The target was a bacterial nickel-type superoxide dismutase maturation protease, or possibly one domain of it.

Target sequence: MRVTGASMLPTLRAGDEVFVDPRAYRHRLPQPGEIVVAWHPYQSDLKLIKRVATITADGDCFLASDNPAEGSDSRAFGAVPSQRLIGKVTSRRGASG

The starting design was a 63-residue minibinder: DPELRAIEAALRAKGYRLLPISREDRRKLSPGDVLTLIDGTEIEVLELVEFKGPHYIIRRPRQ

Structure prediction before any mutation:
Amino acid sequence: MRVTGASMLPTLRAGDEVFVDPRAYRHRLPQPGEIVVAWHPYQSDLKLIKRVATITADGDCFLASDNPAEGSDSRAFGAVPSQRLIGKVTSRRGASG
Amino acid sequence: DPELRAIEAALRAKGYRLLPISREDRRKLSPGDVLTLIDGTEIEVLELVEFKGPHYIIRRPRQ
């Protein structure tokens, strides 16, 4: 999966390739601080890369950009149900390698 | 899973790590590729193995 945009700077840069563990959340919720790929709650076919800030009492994930000046996160669209999680980002590879 | 833990412990003693990946991401990787973990650590893909899903053995290429 390739990063687009600047919302996760400085951790992830546009053009970086991220690698995902798709099984990380089959039997557990994320911990705060993990970076996830999830479906956007309101924009169809849009994937998000965000950091988990907190887990709500209902098990929903409050997601945050590492670069809050760019892109939207749960401050704009609310906590994201765990069913929308695709997986945990574990590593990256830069575009020029 | 005690079997996976034993394998991970033996590899860690030698300076290697297992990193879980999807089968689709496995297709994008080859031995010798360098990845960066989220904490900034650089690692080298050493071998691509399957154990309860696609996994690979990663050696730290540099200090």

The site lay mostly on the target's strands. It combined the hydrophobic residues F19, I35 and V89 with a polar stretch, T90 to R93, and a neighbouring segment around D21 and P22. All structures and changes in binding described here were predicted by computation, and none was measured.

## Candidate 1: V34L

Binder V34, in the second strand, only grazed target R93. With leucine there, the candidate came out ahead in the prediction and became the best design so far. L34 was just as peripheral, so the contacts did not explain the gain.

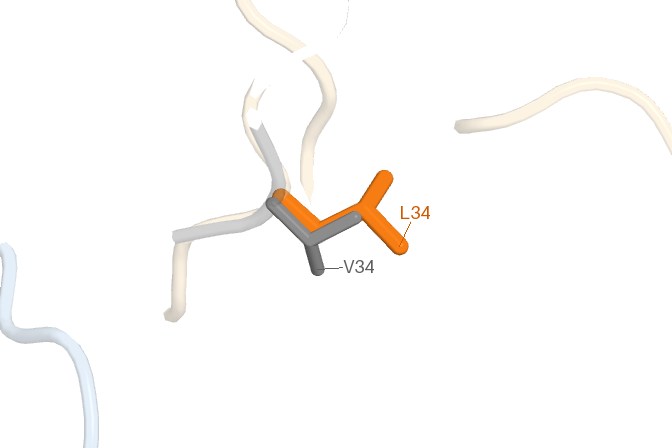
V34L, with the old side chain gray and the new one orange; target residues, blue in close-ups, were too distant to draw here. Here and below, any dashes link polar atoms that lie close in one sampled model; the description keeps to bonds found in a majority of the models.

## Candidate 2: L29R and Y56F

Binder L29, in a loop, rested against target F19, while Y56, in the binder's fourth strand, hydrogen-bonded to target S91. The double substitution came out far behind in the prediction and was dropped. No reliable binding pose emerged. A charge in place of a hydrophobic contact could have been responsible, as could the missing tyrosine hydroxyl.

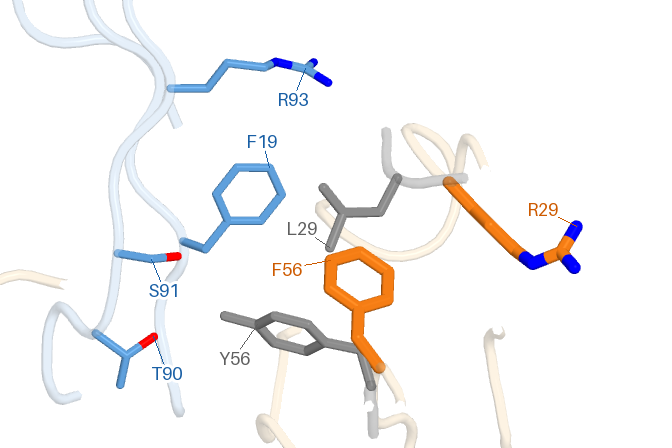
L29R and Y56F with target F19, T90, S91 and R93.

## Candidate 3: L29M and I38V

Both substitutions fell in binder loops: L29 touched target F19, and I38 lay against target I35, V89 and T90, with a backbone hydrogen bond to T90. The prediction put this candidate far behind the best design so far. The new residues kept those contacts, and binder Y56 gained a hydrogen bond to target T90. Flexible methionine or shorter valine may have fitted less snugly, but their effects could not be separated.

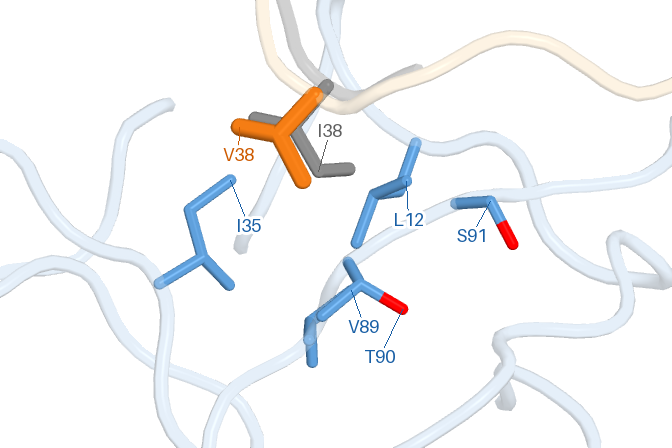
I38V with target L12, I35, V89, T90 and S91.

## Candidate 4: T36Q and P54Y

Binder T36, in the second strand, paired its backbone with target R92 and packed against it. The binder's loop residue P54 had a backbone hydrogen bond to target R23. This candidate came out about level in the prediction and was not kept. Q36 retained both contacts and added a hydrogen bond to R92, while Y54 traded the bond to R23 for packing. The changes may have been minor, or may have cancelled out.

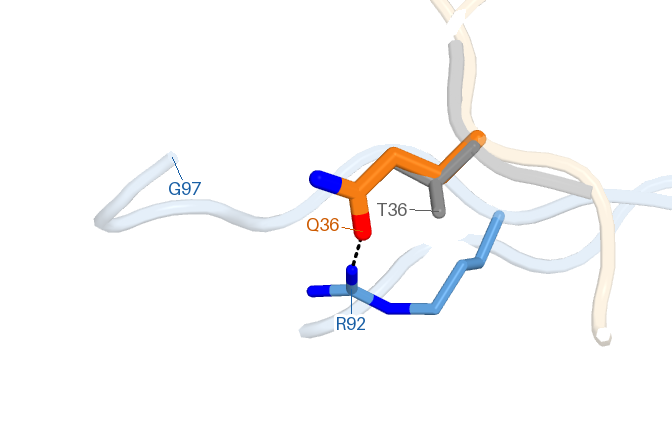
T36Q with target R92 and G97.

## Candidate 5: L29V

This substitution shortened the binder's loop leucine that lay against target F19. It came out behind in the prediction, so leucine stayed. V29 still reached F19, but binder L35 lost its packing against target S91. Leucine's extra length probably helped seat this part of the binder.

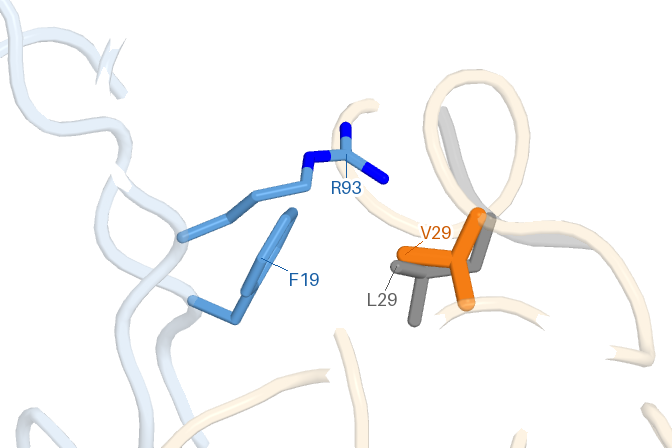
L29V beside target F19 and R93.

## Candidate 6: D25N and L29E

Binder D25, in the second helix, hydrogen-bonded to the backbone of target M1 and V20, and shared target F19 with binder L29. The pair of substitutions fell far behind in the prediction. The binder could not be placed with confidence. Asparagine may have been a poorer acceptor for the backbone, and glutamate a poor partner for an aromatic ring, though neither was tried alone.

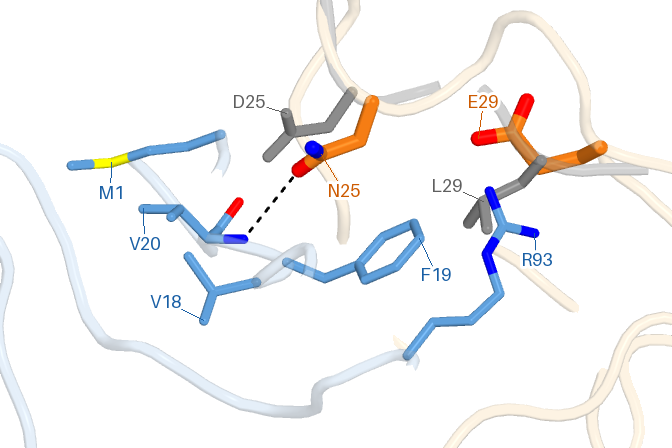
D25N and L29E with target M1, V18, F19, V20 and R93.

## Candidate 7: T36W

Tryptophan replaced the binder threonine that packed against target R92 and paired with its backbone. In the prediction, the candidate came out far behind. It had no dependable pose, but a plausible reading was that the bulky ring kept the two strands from pairing.

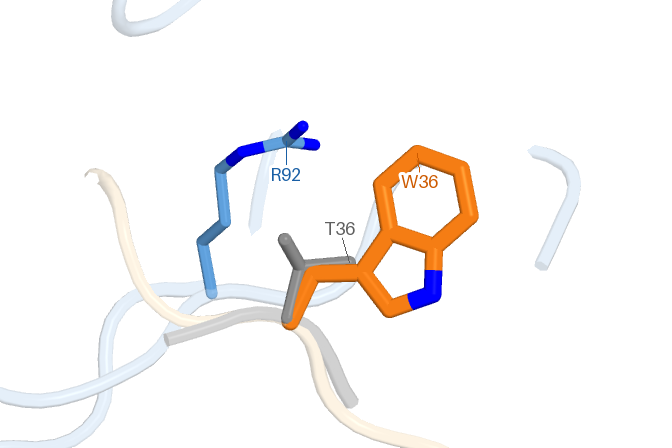
T36W laid onto the earlier design's pose, beside target R92.

## Candidate 8: L35D and T36W

In the binder's second strand, L35 contacted target F19, S91 and R93, and T36 paired with target R92. Changing both left the candidate far behind in the prediction, again with no trustworthy pose. Aspartate seemed ill suited to a hydrophobic contact, but T36W alone had produced a similar result, so the cost of L35D remained unknown.

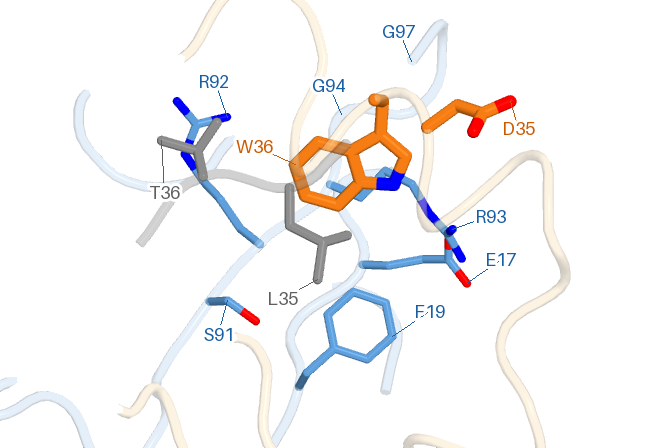
L35D and T36W laid onto the earlier design's pose, with target E17, F19, S91, R92 and R93.

## Candidate 9: P20V

Binder P20, in the first strand, sat against target D21. The valine version came out behind in the prediction. It still touched D21, and binder Y56 gained a hydrogen bond to target R23, but backbone bonds were lost from binder S22 to target V20 and from binder I38 to target T90. Proline's rigidity may have helped align the binder for those bonds.

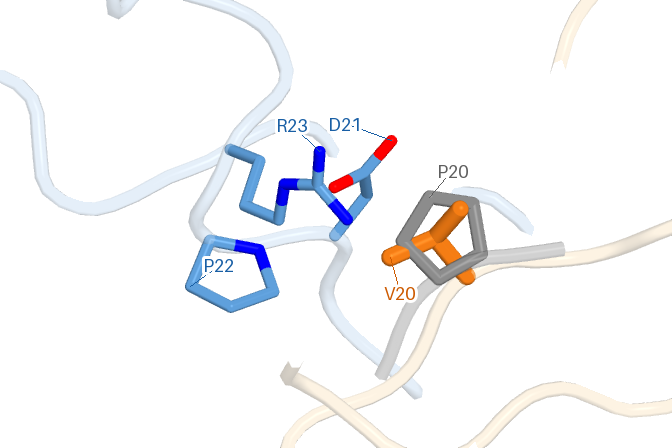
P20V with target D21, P22 and R23.

## Candidate 10: Y16R and P61V

Neither binder Y16, in a loop, nor P61, in its fourth strand, had a lasting contact with the target. Together the substitutions came out ahead in the prediction, and both joined V34L in the best design so far. The new residues also stayed off the interface, although binder I21 gained a backbone hydrogen bond to target R23. An indirect effect through the binder's fold was possible, with neither substitution identifiable as the cause.

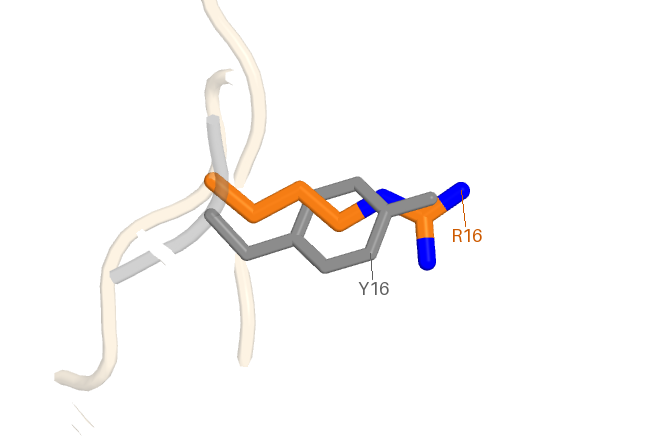
Y16R, with no target residue near enough to draw.

## Candidate 11: L29F

An aromatic ring replaced the binder leucine facing target F19. The prediction placed this candidate far behind. F29 touched target F19 and R93, binder K28 gained a salt bridge to target E17, and binder I38 reached target S91. However, binder I21 lost its contact with F19, and binder Y56 its hydrogen bond to S91. The larger side chain probably shifted the surrounding interface to make room for itself.

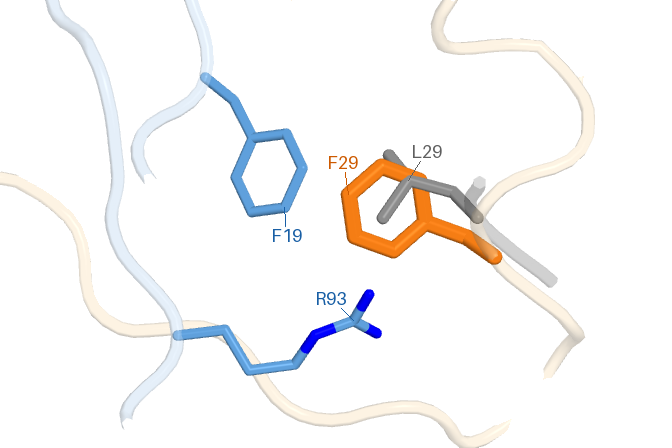
L29F beside target F19 and R93.

## Candidate 12: R59Y

Binder R59 lay in the fourth strand and made no consistent target contact. Tyrosine came out ahead in the prediction and was carried forward. Y59 did not engage the target either, but packing appeared between binder L19 and target T90, binder I38 and target S91, and binder P54 and target R23. Binder I21 and P54 lost their backbone bonds to R23, and I21 its packing against target F19. The gain may have come from an indirect change in how the binder sat.

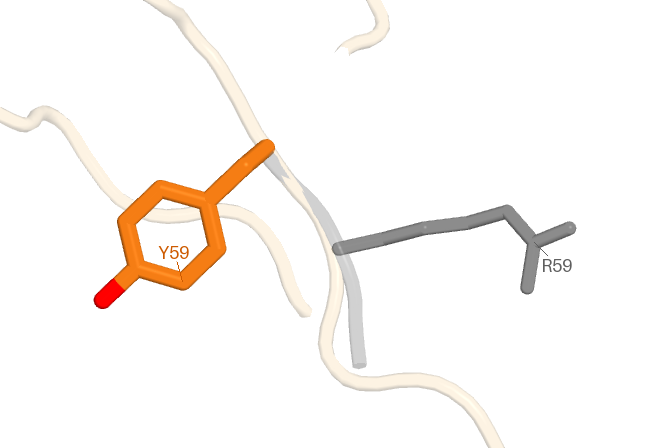
R59Y, with the old binder laid onto the new pose and no target residue within drawing range.

## Candidate 13: H55N

Binder H55, also in the fourth strand, had no regular partner on the target. With asparagine, the candidate finished roughly even in the prediction, and histidine was retained. N55 remained off the interface, which probably explained the tolerance, though binder I38 lost its packing against target S91.

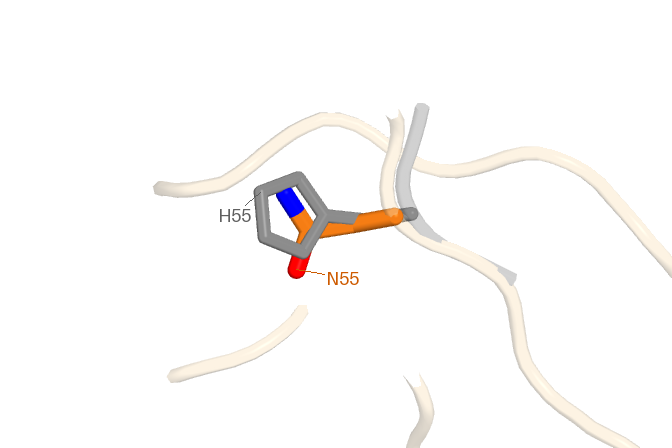
H55N, with no target residue close enough to show.

## Candidate 14: L35W

This substitution enlarged the binder's second-strand leucine, which nestled among target F19, S91 and R93. It came out far behind in the prediction. W35 kept F19 and S91 but lost R93, while binder K28 gained a salt bridge to target E17. Tryptophan was probably too large to settle into the space that leucine had occupied.

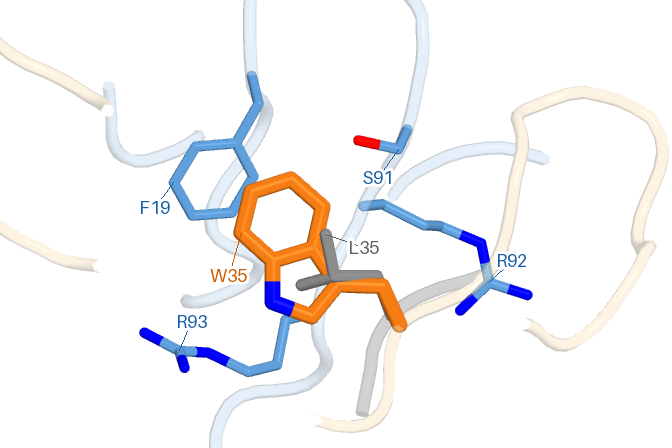
L35W with target F19, S91, R92 and R93.

## Candidate 15: I21Q

Binder I21, in a loop, made only glancing contact with target V20 and P22. Glutamine put the candidate far behind in the prediction. Q21 brushed those residues and target F19, R23 and T90, without a firm interaction. These contacts did not account for so large a loss; isoleucine's hydrophobic bulk may have supported the loop beside the interface.

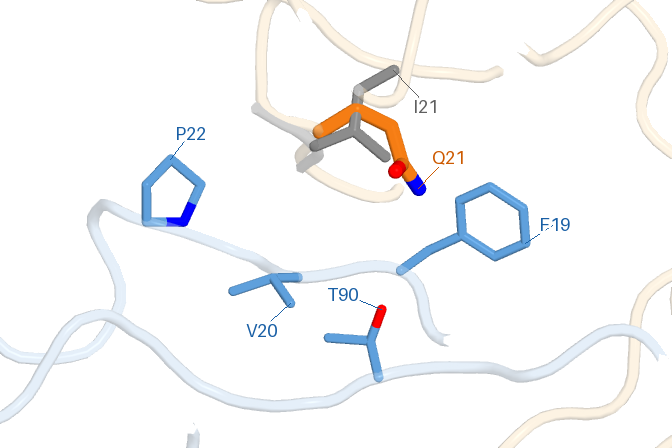
I21Q with target F19, V20, P22 and T90.

## Candidate 16: P20Y and S22Y

Binder P20 touched target D21, while S22, in the following binder loop, paired its backbone with target V20 and leaned on target P22. The two tyrosines came out far behind in the prediction. Y20 spread over target D21, P22 and R23, and Y22 kept its packing but lost the backbone bond. Binder D25 also lost its bond to target V20, and binder L35 its contact with target S91, although binder K28 gained a salt bridge to target E17. One or both rings probably pushed the backbones apart.

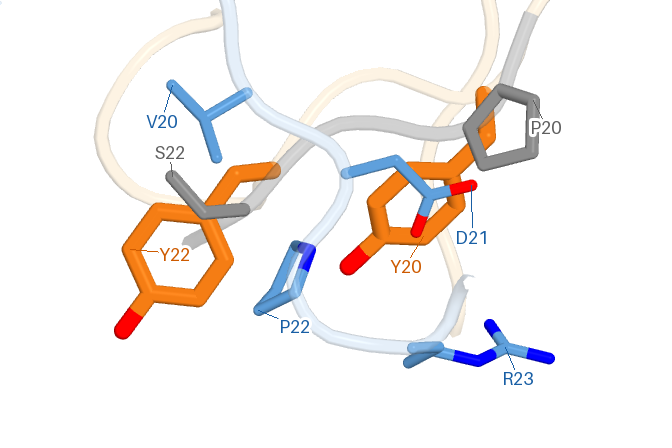
P20Y and S22Y with target V20, D21, P22 and R23.

## Candidate 17: L34M

The leucine introduced earlier in the binder's second strand just skimmed target R93. Methionine came out about level in the prediction, so L34 stayed. M34 made the same faint contact, suggesting that either side chain could serve at this edge position.

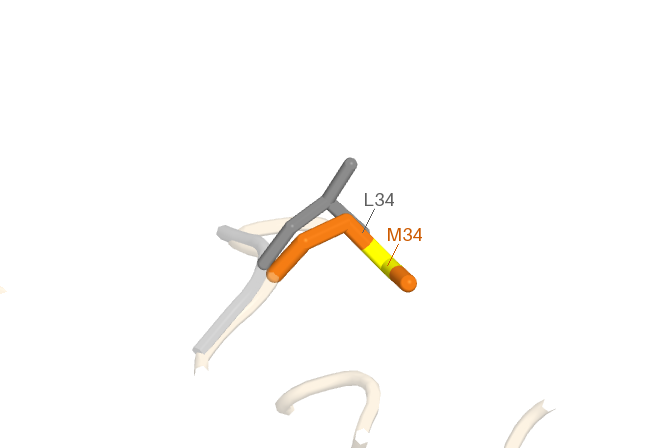
L34M, with no target residue near enough to appear.

## Candidate 18: L19F

Binder L19, in the first strand, packed against target T90. The phenylalanine candidate ended far behind in the prediction. The new ring only grazed target T90 and S91, and binder L35 lost its packing against S91. A flat, rigid ring apparently could not reproduce leucine's fit.

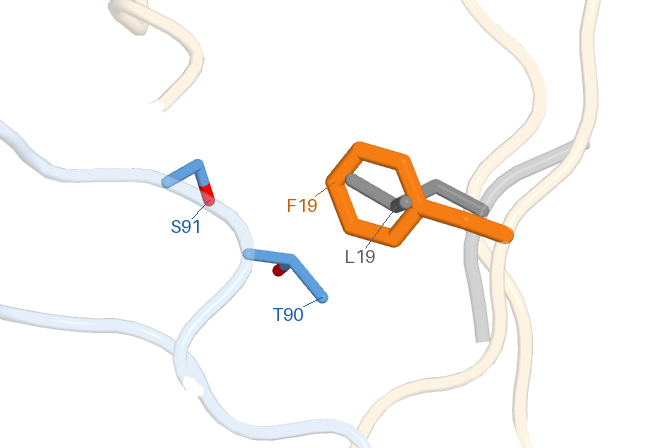
L19F beside target T90 and S91.

## The final design

The best design overall was candidate 12, carrying Y16R, V34L, R59Y and P61V. It came out far ahead of the starting design in the prediction, with a confidently modelled interface.

Final sequence: DPELRAIEAALRAKGRRLLPISREDRRKLSPGDLLTLIDGTEIEVLELVEFKGPHYIIYRVRQ

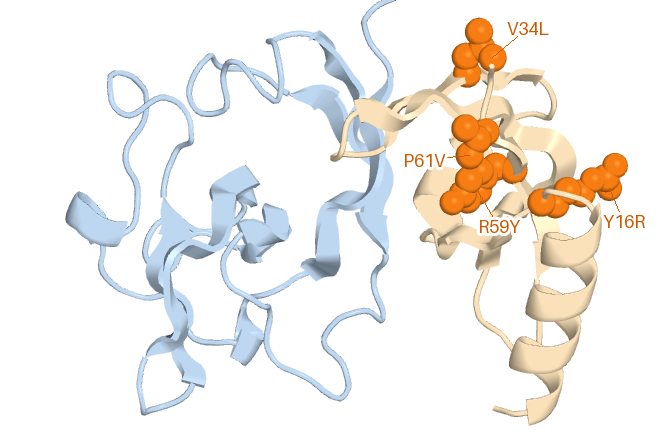
The final complex, with the target pale blue, the binder pale orange and the side chains that differ from the start as orange spheres.

## What the target wanted from a binder

The predictions favored backbone pairing at both sides of the site: binder S22 with target V20, and binder T36 and I38 with target R92 and T90. Between these, leucines at binder positions 29 and 35 covered target F19, and at 29 both valine and phenylalanine did worse. Binder I38 supplied aliphatic packing against target I35 and V89, and binder L19 against target T90. Rigid P20 and hydrophobic I21 were also preferred in the binder. Its acidic D25 bonded to the target backbone and D33 formed a salt bridge with target R93, though neither was tested alone.

The predictions argued against large aromatics at binder positions 19, 29, 35 and 36. Less certainly, since these came only in pairs, they disfavored charges at 29 and tyrosines at 20 and 22. Added contacts often failed to make up for disturbed ones. Every predicted gain came from substitutions at the edge of the interface or away from it, with the central aliphatic side chains and backbone pairing left intact.